Biochemist: The target is a YlbF family regulator from Eubacterium cellulosolvens.

Target sequence: MDEVTVKLQELINAMKKSEDYVRYRELEAKLNNDPEMRQRIDQYRQRVFDMQQADRDLFEETDYVLHEFNTLLTEQTASDFLDAEGAVCRMIQRVVDAINREVDVKIPRV

Starting binder sequence: QKKKKKISYYEYLIMKRKLKKKMKKFEEKAEEEIEELEEELEEEEDGEEKEEIEEEIQKVYKKKKRTRQNSQTVMAQLIQGFLQ

Co-folded model of the target and the binder:
């Protein structure tokens, strides 16, 4: 096993031991017992993905999406899960951003 | 629900730049709206109207929080599409 792989495994282990990841996994396990809520969360995530990829104004469009999913977003379990998911995703993004910044790869212009 | 779309590393970088630009524009609009509402709140003397303005400010802060969470989730989805 080369050194890059060894250090990568250490990083992954640290991420998995983080408070954010542990909480995310606990809440995910709770959702496994509520498949209807899980499905609604998946629908919300798809709607959000479509909205953020579209060429429309995010400020205006967010109001419609949040209204459409208001009942889900006010449910404590769903809210806690989305908060935890966001925290884990933020951690992943920081790692990926650091790698991309420090192992310099130029983005092609479009 | 749906299978995640595989994307190339270059597609990922382009989509990441677009998302960051959309988030910057979103944050600018949200700050502008908060500033306008705070000016209205400072000038308003009626207690009921002040409460309504404060509620509108809180709606913008909640919107900012959800949009940041959503952006982080979308970024993770783009990463998954790139990483296979």
């Amino acid at each position: 096993m080369d050194e890059v792989t060894v250090k990568l495994q250490e990083l992954i282990n640290a991420m998995k031991k983080s408070e954010d990841y542990v909480r995310y996994r606990e809440l995910e396990a709770k959702l496994n017992n509520d498949p209807e809520m899980r499905q609604r969360i998946d629908q919300y995530r798809q709607r959000v993905f479509d909205m953020q990829q579209a060429d429309r104004d995010l400020f205006e469009e967010t109001d419609y999406v949040l209204h459409e999913f208001n009942t889900l977003l006010t449910e404590q379990t769903a809210s806690d899960f989305l908060d935890a998911e966001g925290a884990v995703c933020r951690m992943i993004q920081r790692v990926v951003d650091a790698i991309n910044r420090e192992v310099d790869v130029k983005i092609p212009r479009v | 629900q749906k299978k995640k779309k595989k994307i190339s590393y270059y597609e990922y970088l382009i989509m990441k730049r677009k998302l960051k630009k959309k988030m910057k524009k979103f944050e600018e609009k949200a700050e502008e709206e908060i500033e306008e509402l705070e000016e209205e709140l400072e000038e308003e003397e009626d207690g009921e109207e002040k409460e309504e303005i404060e509620e509108e400010i809180q709606k913008v802060y909640k919107k900012k929080k959800r949009t940041r969470q959503n952006s982080q989730t979308v970024m993770a989805q783009l990463i998954q599409g790139f990483l296979q």

Structural biologist: Every structure and outcome here is a computed prediction, with no experiment to confirm it.

Biochemist: What does I79L do in the binder's second helix?

Structural biologist: It gives a better predicted binder, which becomes the current lead. Isoleucine rests against target V96, whereas leucine only grazes I92, Q93 and V96. Elsewhere, binder K16 gains a hydrogen bond to target Q93, and binder Q69 and Q72 gain contacts. The benefit may come from the helix settling differently.

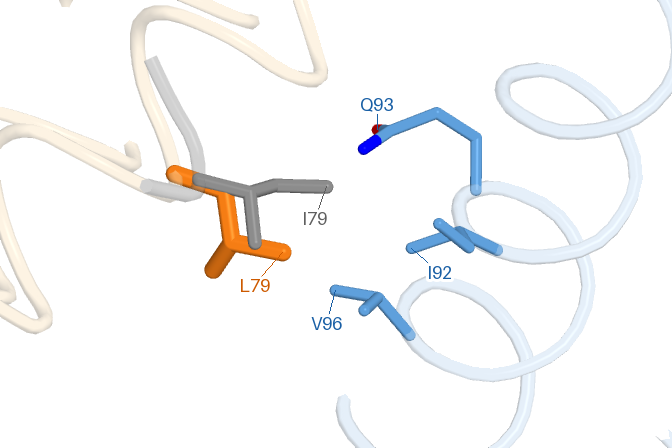
I79L beside target I92, Q93 and V96, with the old side chain gray, the new one orange and target residues blue. The close-ups each come from a single predicted structure, whose polar contacts are dashed; a bond that most other predictions lack is treated as absent in the text.

Biochemist: What about K29Y in the first helix, together with L79W?

Structural biologist: That pair is expected to hurt, so the lead stands. Tyrosine keeps the lysine's contact with target F59 but gives up its salt bridge to D57, while tryptophan lies against target V96. Either the lost charge pair or the added bulk could be responsible.

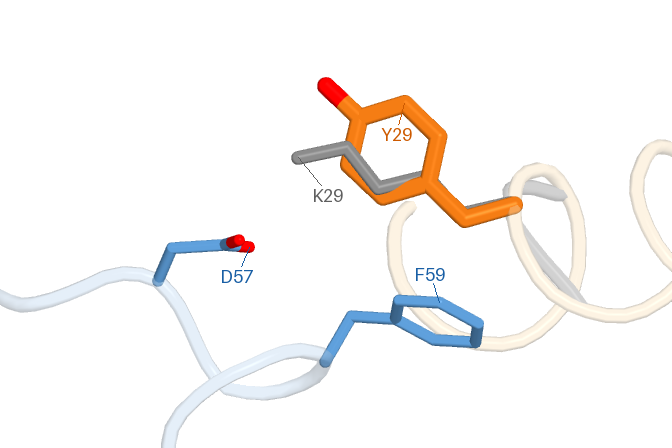
K29Y with target D57 and F59.

Biochemist: And K4Y, in the loop at the binder's N-terminus?

Structural biologist: Predicted binding is essentially unchanged, and the substitution is not kept. Lysine brushes target Q46, whereas tyrosine meets target F49. That aromatic contact seems to add little.

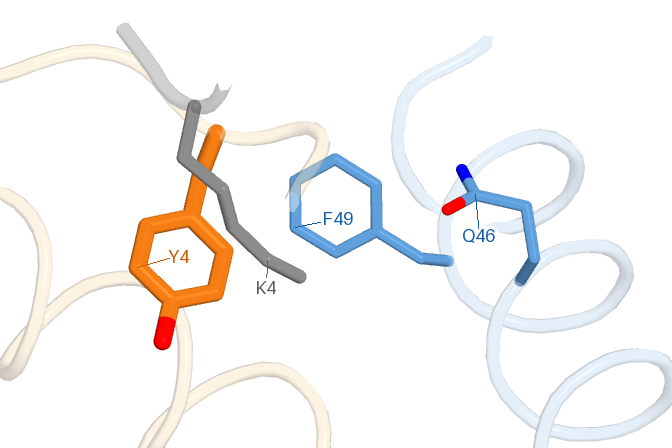
K4Y near target Q46 and F49.

Biochemist: Suppose the first helix takes Y9W and A30W.

Structural biologist: The result is a poorer predicted binder, and both are dropped. W9 touches target N100 without the tyrosine's hydrogen bond. W30 reaches target T62 as well as F59, but binder E33 and K63 lose their hold on F59. The large ring may displace its neighbours, though the lost bond at position 9 could matter too.

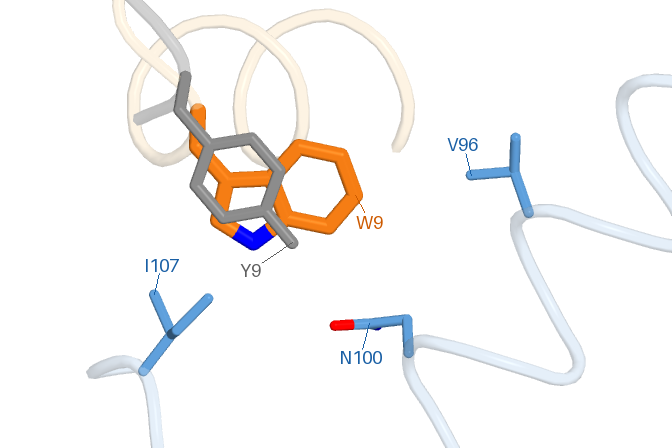
Y9W among target V96, N100 and I107.

Biochemist: How does R17V fare with Q69H?

Structural biologist: Together they are expected to hurt, leaving the lead as it is. Valine loses the arginine's faint contact with target I107, and nearby binder I14 leaves target V110. In the second helix, histidine stays against target D83 but now hydrogen-bonds to its backbone. The two effects cannot be separated.

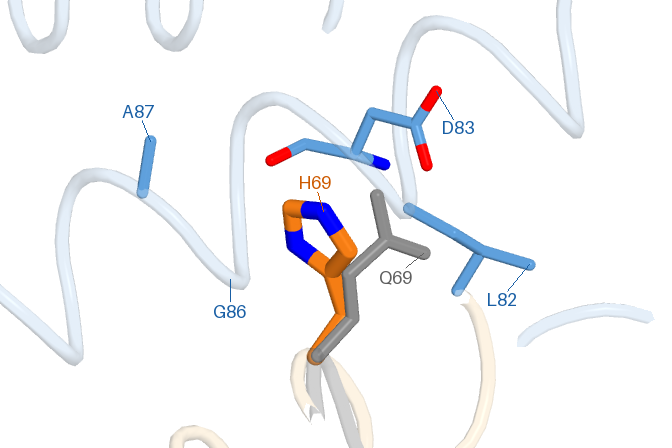
Q69H with target L82, D83, G86 and A87.

Biochemist: What happens with Q72D in the second helix?

Structural biologist: It makes no real difference to the prediction and is set aside. Aspartate keeps the glutamine's contacts with target C89 and R90 and adds a salt bridge to R90. The charges match, but binder I14 loses target V110, which may offset any gain.

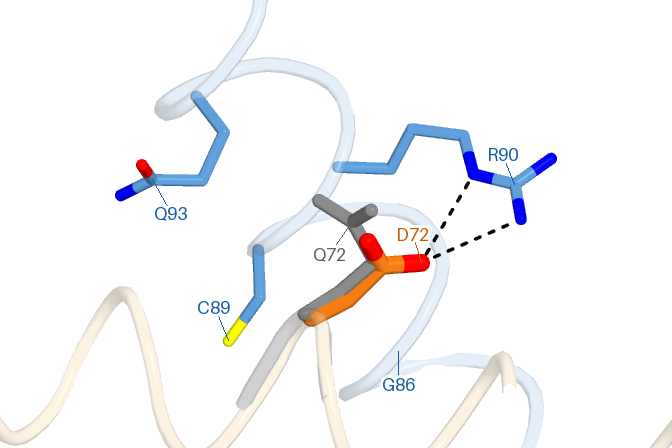
Q72D near target G86, C89, R90 and Q93.

Biochemist: Further along that helix, what about M75E and L78Q?

Structural biologist: This design is a poorer predicted binder and is not carried forward. Glutamate still touches target Q93, as methionine does. Glutamine trades the leucine's contact with target F49 for a hydrogen bond to Q53. Binder K16 and K20 also lose their links to target Q93 and D97. Polar groups may suit this stretch less well than greasy ones.

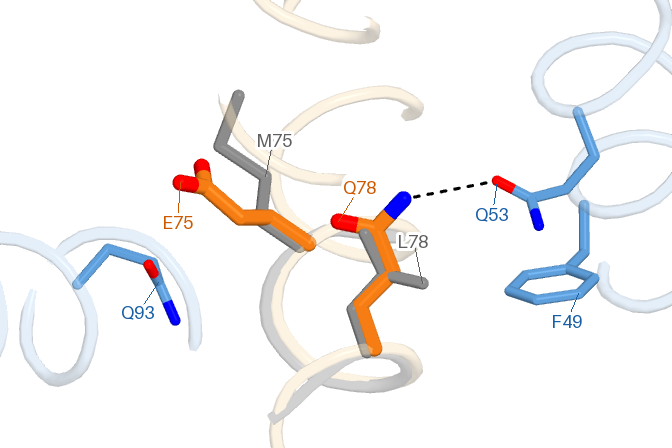
L78Q and M75E with target F49, Q53 and Q93.

Biochemist: Back in the first helix, what do L13Q and F26H do?

Structural biologist: They are expected to weaken binding, so neither stays. Position 13 goes from contacting target I107 to skimming N100. Histidine remains against target L58 and F59, but is more polar than phenylalanine. Both substitutions plausibly weaken hydrophobic packing.

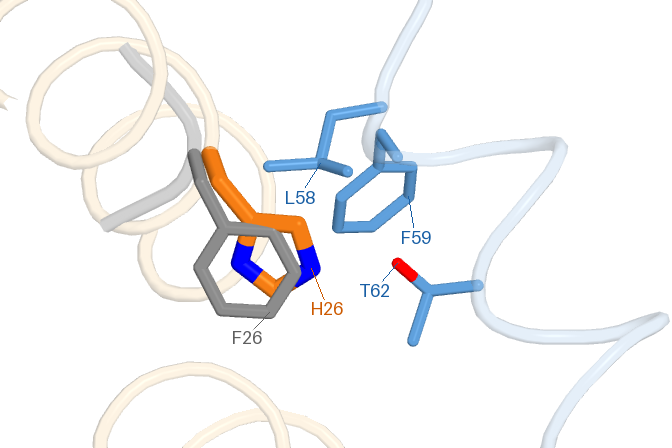
F26H against target L58, F59 and T62.

Biochemist: And M15W with K20Q, in the same helix?

Structural biologist: Again the predicted binder is poorer, and the lead holds. Tryptophan makes fuller contact with target Q53 than methionine does, but glutamine loses the lysine's salt bridge to target D97 with nothing in its place. That loss may outweigh the new packing.

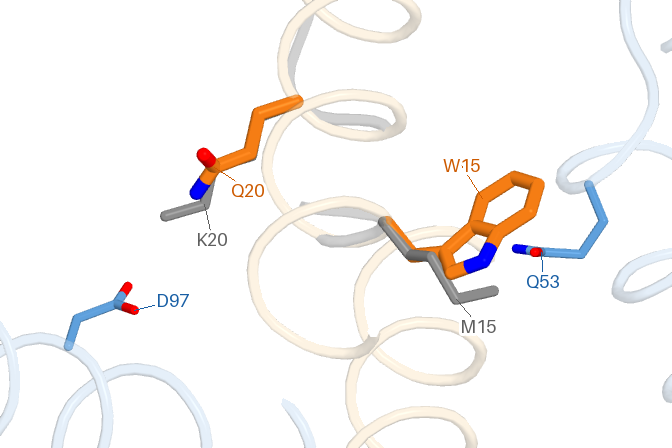
M15W and K20Q with target Q53 and D97.

Biochemist: What comes of K59Y and A76V in the second helix?

Structural biologist: They make a better predicted binder, and both enter the current lead. Binder K59 has no lasting contact, whereas tyrosine hydrogen-bonds to target D63. Valine keeps the alanine's contact with target C89 and extends to I92, probably filling that hydrophobic spot more fully. Either could drive the gain, which comes despite lost contacts with target N100 and I107.

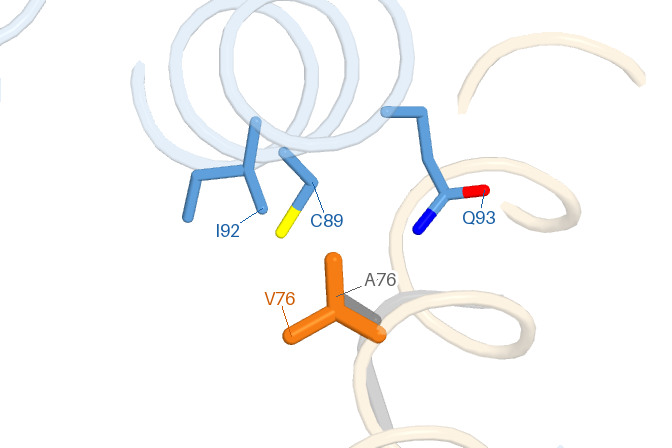
A76V beside target C89, I92 and Q93.

Biochemist: What if Q72D returns, now with T73V?

Structural biologist: The combination is expected to help and becomes the current lead. Aspartate adds a salt bridge to target R90 and hydrogen bonds to Q93. Valine gives up the threonine's hydrogen bond to target E85 but nestles among R45, E85 and C89. Binder K65 also pairs with target D83. Q72D alone is neutral on the earlier lead, which hints at valine or the combination without isolating either.

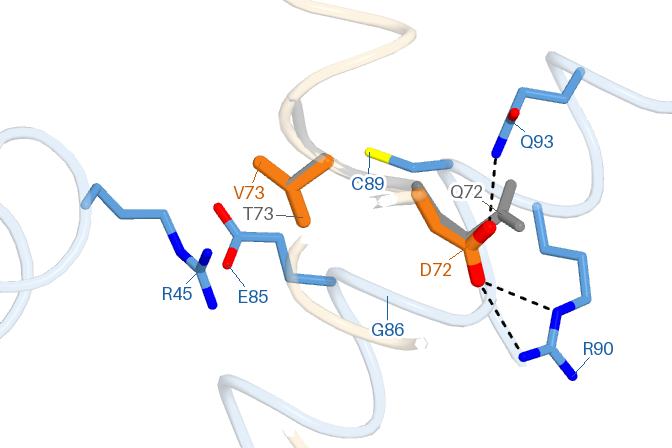
Q72D and T73V among target R45, E85, C89, R90 and Q93.

Biochemist: How about E33R in the first helix, plus M75A?

Structural biologist: The prediction stays about level, so the lead is retained. Position 33 touches target F59 with either charge, suggesting that the side chain's hydrocarbon portion makes that contact. Alanine still reaches target Q93, which loses hydrogen bonding to binder D72 but gains it with K16.

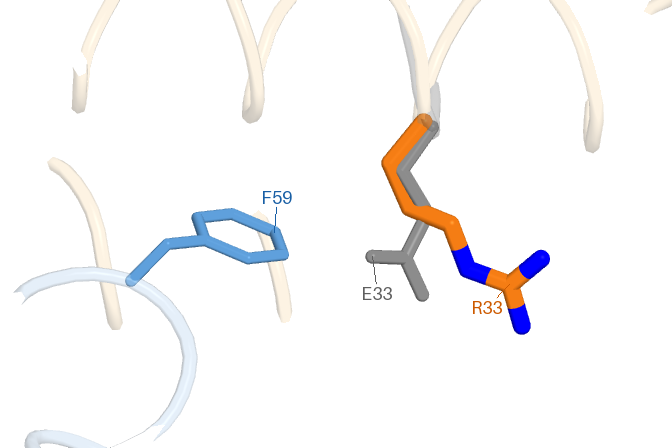
E33R beside target F59.

Biochemist: And M75A paired with K4Y?

Structural biologist: This is neither a better nor a poorer predicted binder, and it is not adopted. Tyrosine meets target F49, where the lysine has no stable partner, and alanine again touches target Q93. Both designs with M75A suggest that the methionine's length is dispensable.

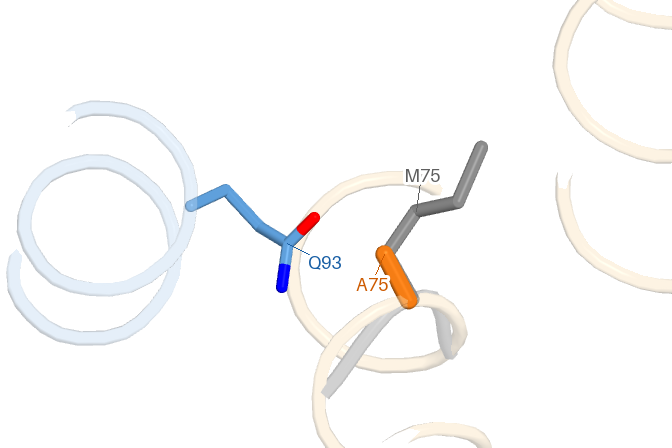
M75A beside target Q93.

Biochemist: What do F26M and R66M do, one in each helix?

Structural biologist: They are expected to hurt and are discarded. M26 keeps the contacts with target L58 and F59. Binder M66 keeps only target L66, losing the arginine's salt bridge to D83 and its hydrogen bonds to S79 and the L73 backbone. That polar network is the likelier cost, although losing the ring at position 26 may contribute.

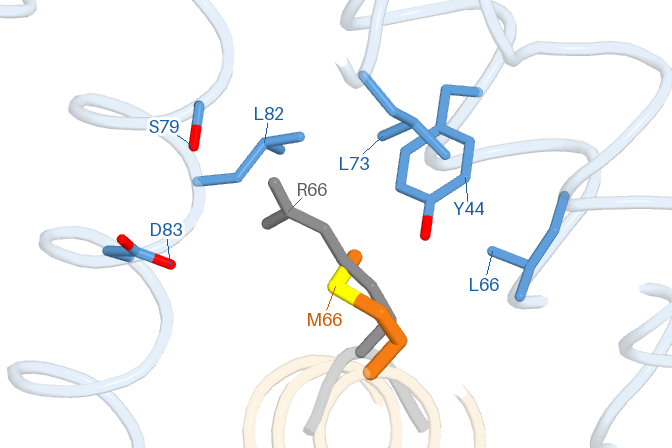
R66M near target L66, L73, S79 and D83.

Biochemist: What about the charge reversal K24E in the first helix?

Structural biologist: Predicted binding hardly moves, and the lead keeps its lysine. Neither side chain holds a contact with the target, which probably explains the tolerance.

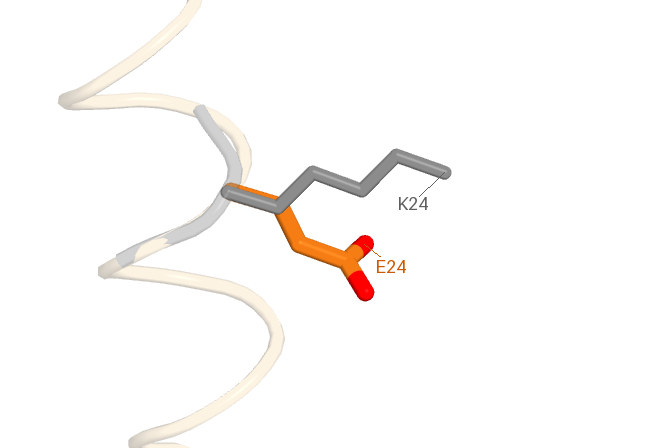
K24E, with no target residue close enough to be drawn.

Biochemist: How does E33T do alongside N70L?

Structural biologist: It yields a poorer predicted binder, so the lead stays. Threonine scarcely reaches target F59, which the glutamate contacts. In the second helix, leucine still sits against target Y44 and V48, but cannot make the asparagine's hydrogen bonds to Y44 and R45. Binder K29 also loses its salt bridge to target D57. Shorter reach and lost hydrogen bonds could both contribute.

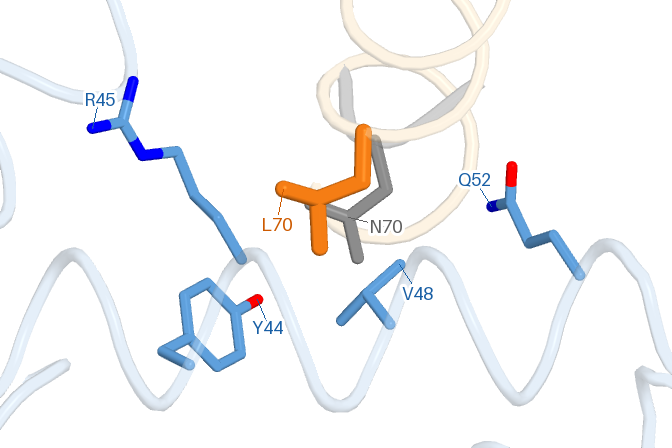
N70L among target Y44, R45, V48 and Q52.

Biochemist: What does K4Y do by itself on the current lead?

Structural biologist: It is expected neither to help nor to hurt, and is left out. Tyrosine once more replaces an unengaged lysine and lies against target F49, with no other contact changing.

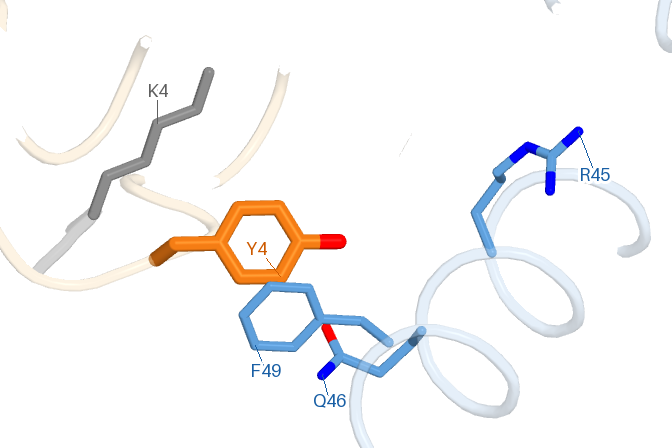
K4Y near target R45, Q46 and F49.

Biochemist: And K4Y with G81L, near the end of the second helix?

Structural biologist: That is a better predicted binder, and both substitutions are kept. Leucine reaches target F49, where glycine offers no side chain. Y4 also touches F49 and now hydrogen-bonds to target D50, while binder K2 gains a salt bridge to D50 and a contact with Q46. Since K4Y alone is neutral, G81L appears to make the difference, perhaps by helping the N-terminal loop settle around F49.

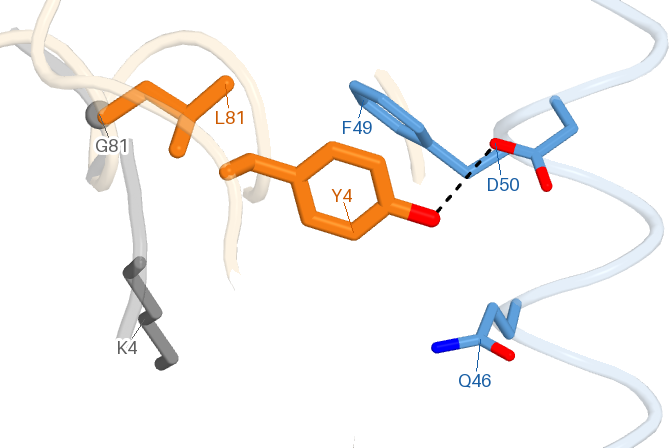
K4Y and G81L with target Q46, F49 and D50, the old binder laid onto the new pose.

Biochemist: Which design is best overall?

Structural biologist: This last one, carrying K4Y, K59Y, Q72D, T73V, A76V, I79L and G81L. It is a far better predicted binder than the start, with a confidently modelled interface.

Final binder sequence: QKKYKKISYYEYLIMKRKLKKKMKKFEEKAEEEIEELEEELEEEEDGEEKEEIEEEIQYVYKKKKRTRQNSDVVMVQLLQLFLQ

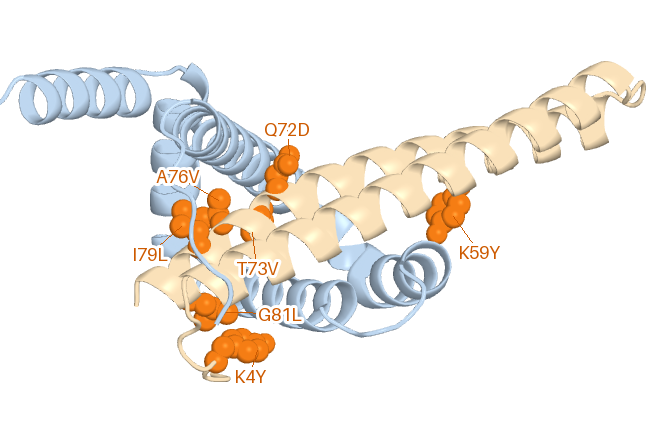
The final complex, with the target pale blue, the binder pale orange and side chains that differ from the start as orange spheres.

Biochemist: So what does this target want from a binder?

Structural biologist: The predictions favor hydrophobic cover at three sites. Target F49 is surrounded by binder Y4, V74, L78 and L81, along with Q77. Target C89 and its neighbours take compact valines at binder positions 73 and 76, with leucine preferred to isoleucine at 79. Target L58 and F59 take binder F26, supported by a small residue at 30 and a long one at 33.

Around these, the predictions favor matched polar partners. Binder K29 pairs with target D57, K16 with D97, K2 with D50, and D72 with R90. Binder Y59 and K63 engage target D63, while K65, R66 and Q69 engage D83. Binder N70 hydrogen-bonds to target Y44 and R45.

They argue against removing the polar groups that make links at binder positions 20, 29, 66 and 70, making 13, 26 or 78 more polar, and putting tryptophan at 9, 15, 30 or 79. Each warning comes from paired substitutions, so individual blame is uncertain. Binder positions 24 and 75 look more forgiving, accepting glutamate and alanine respectively. An extra contact alone does not guarantee better predicted binding, and the favored designs mostly add packing while preserving the main salt bridges.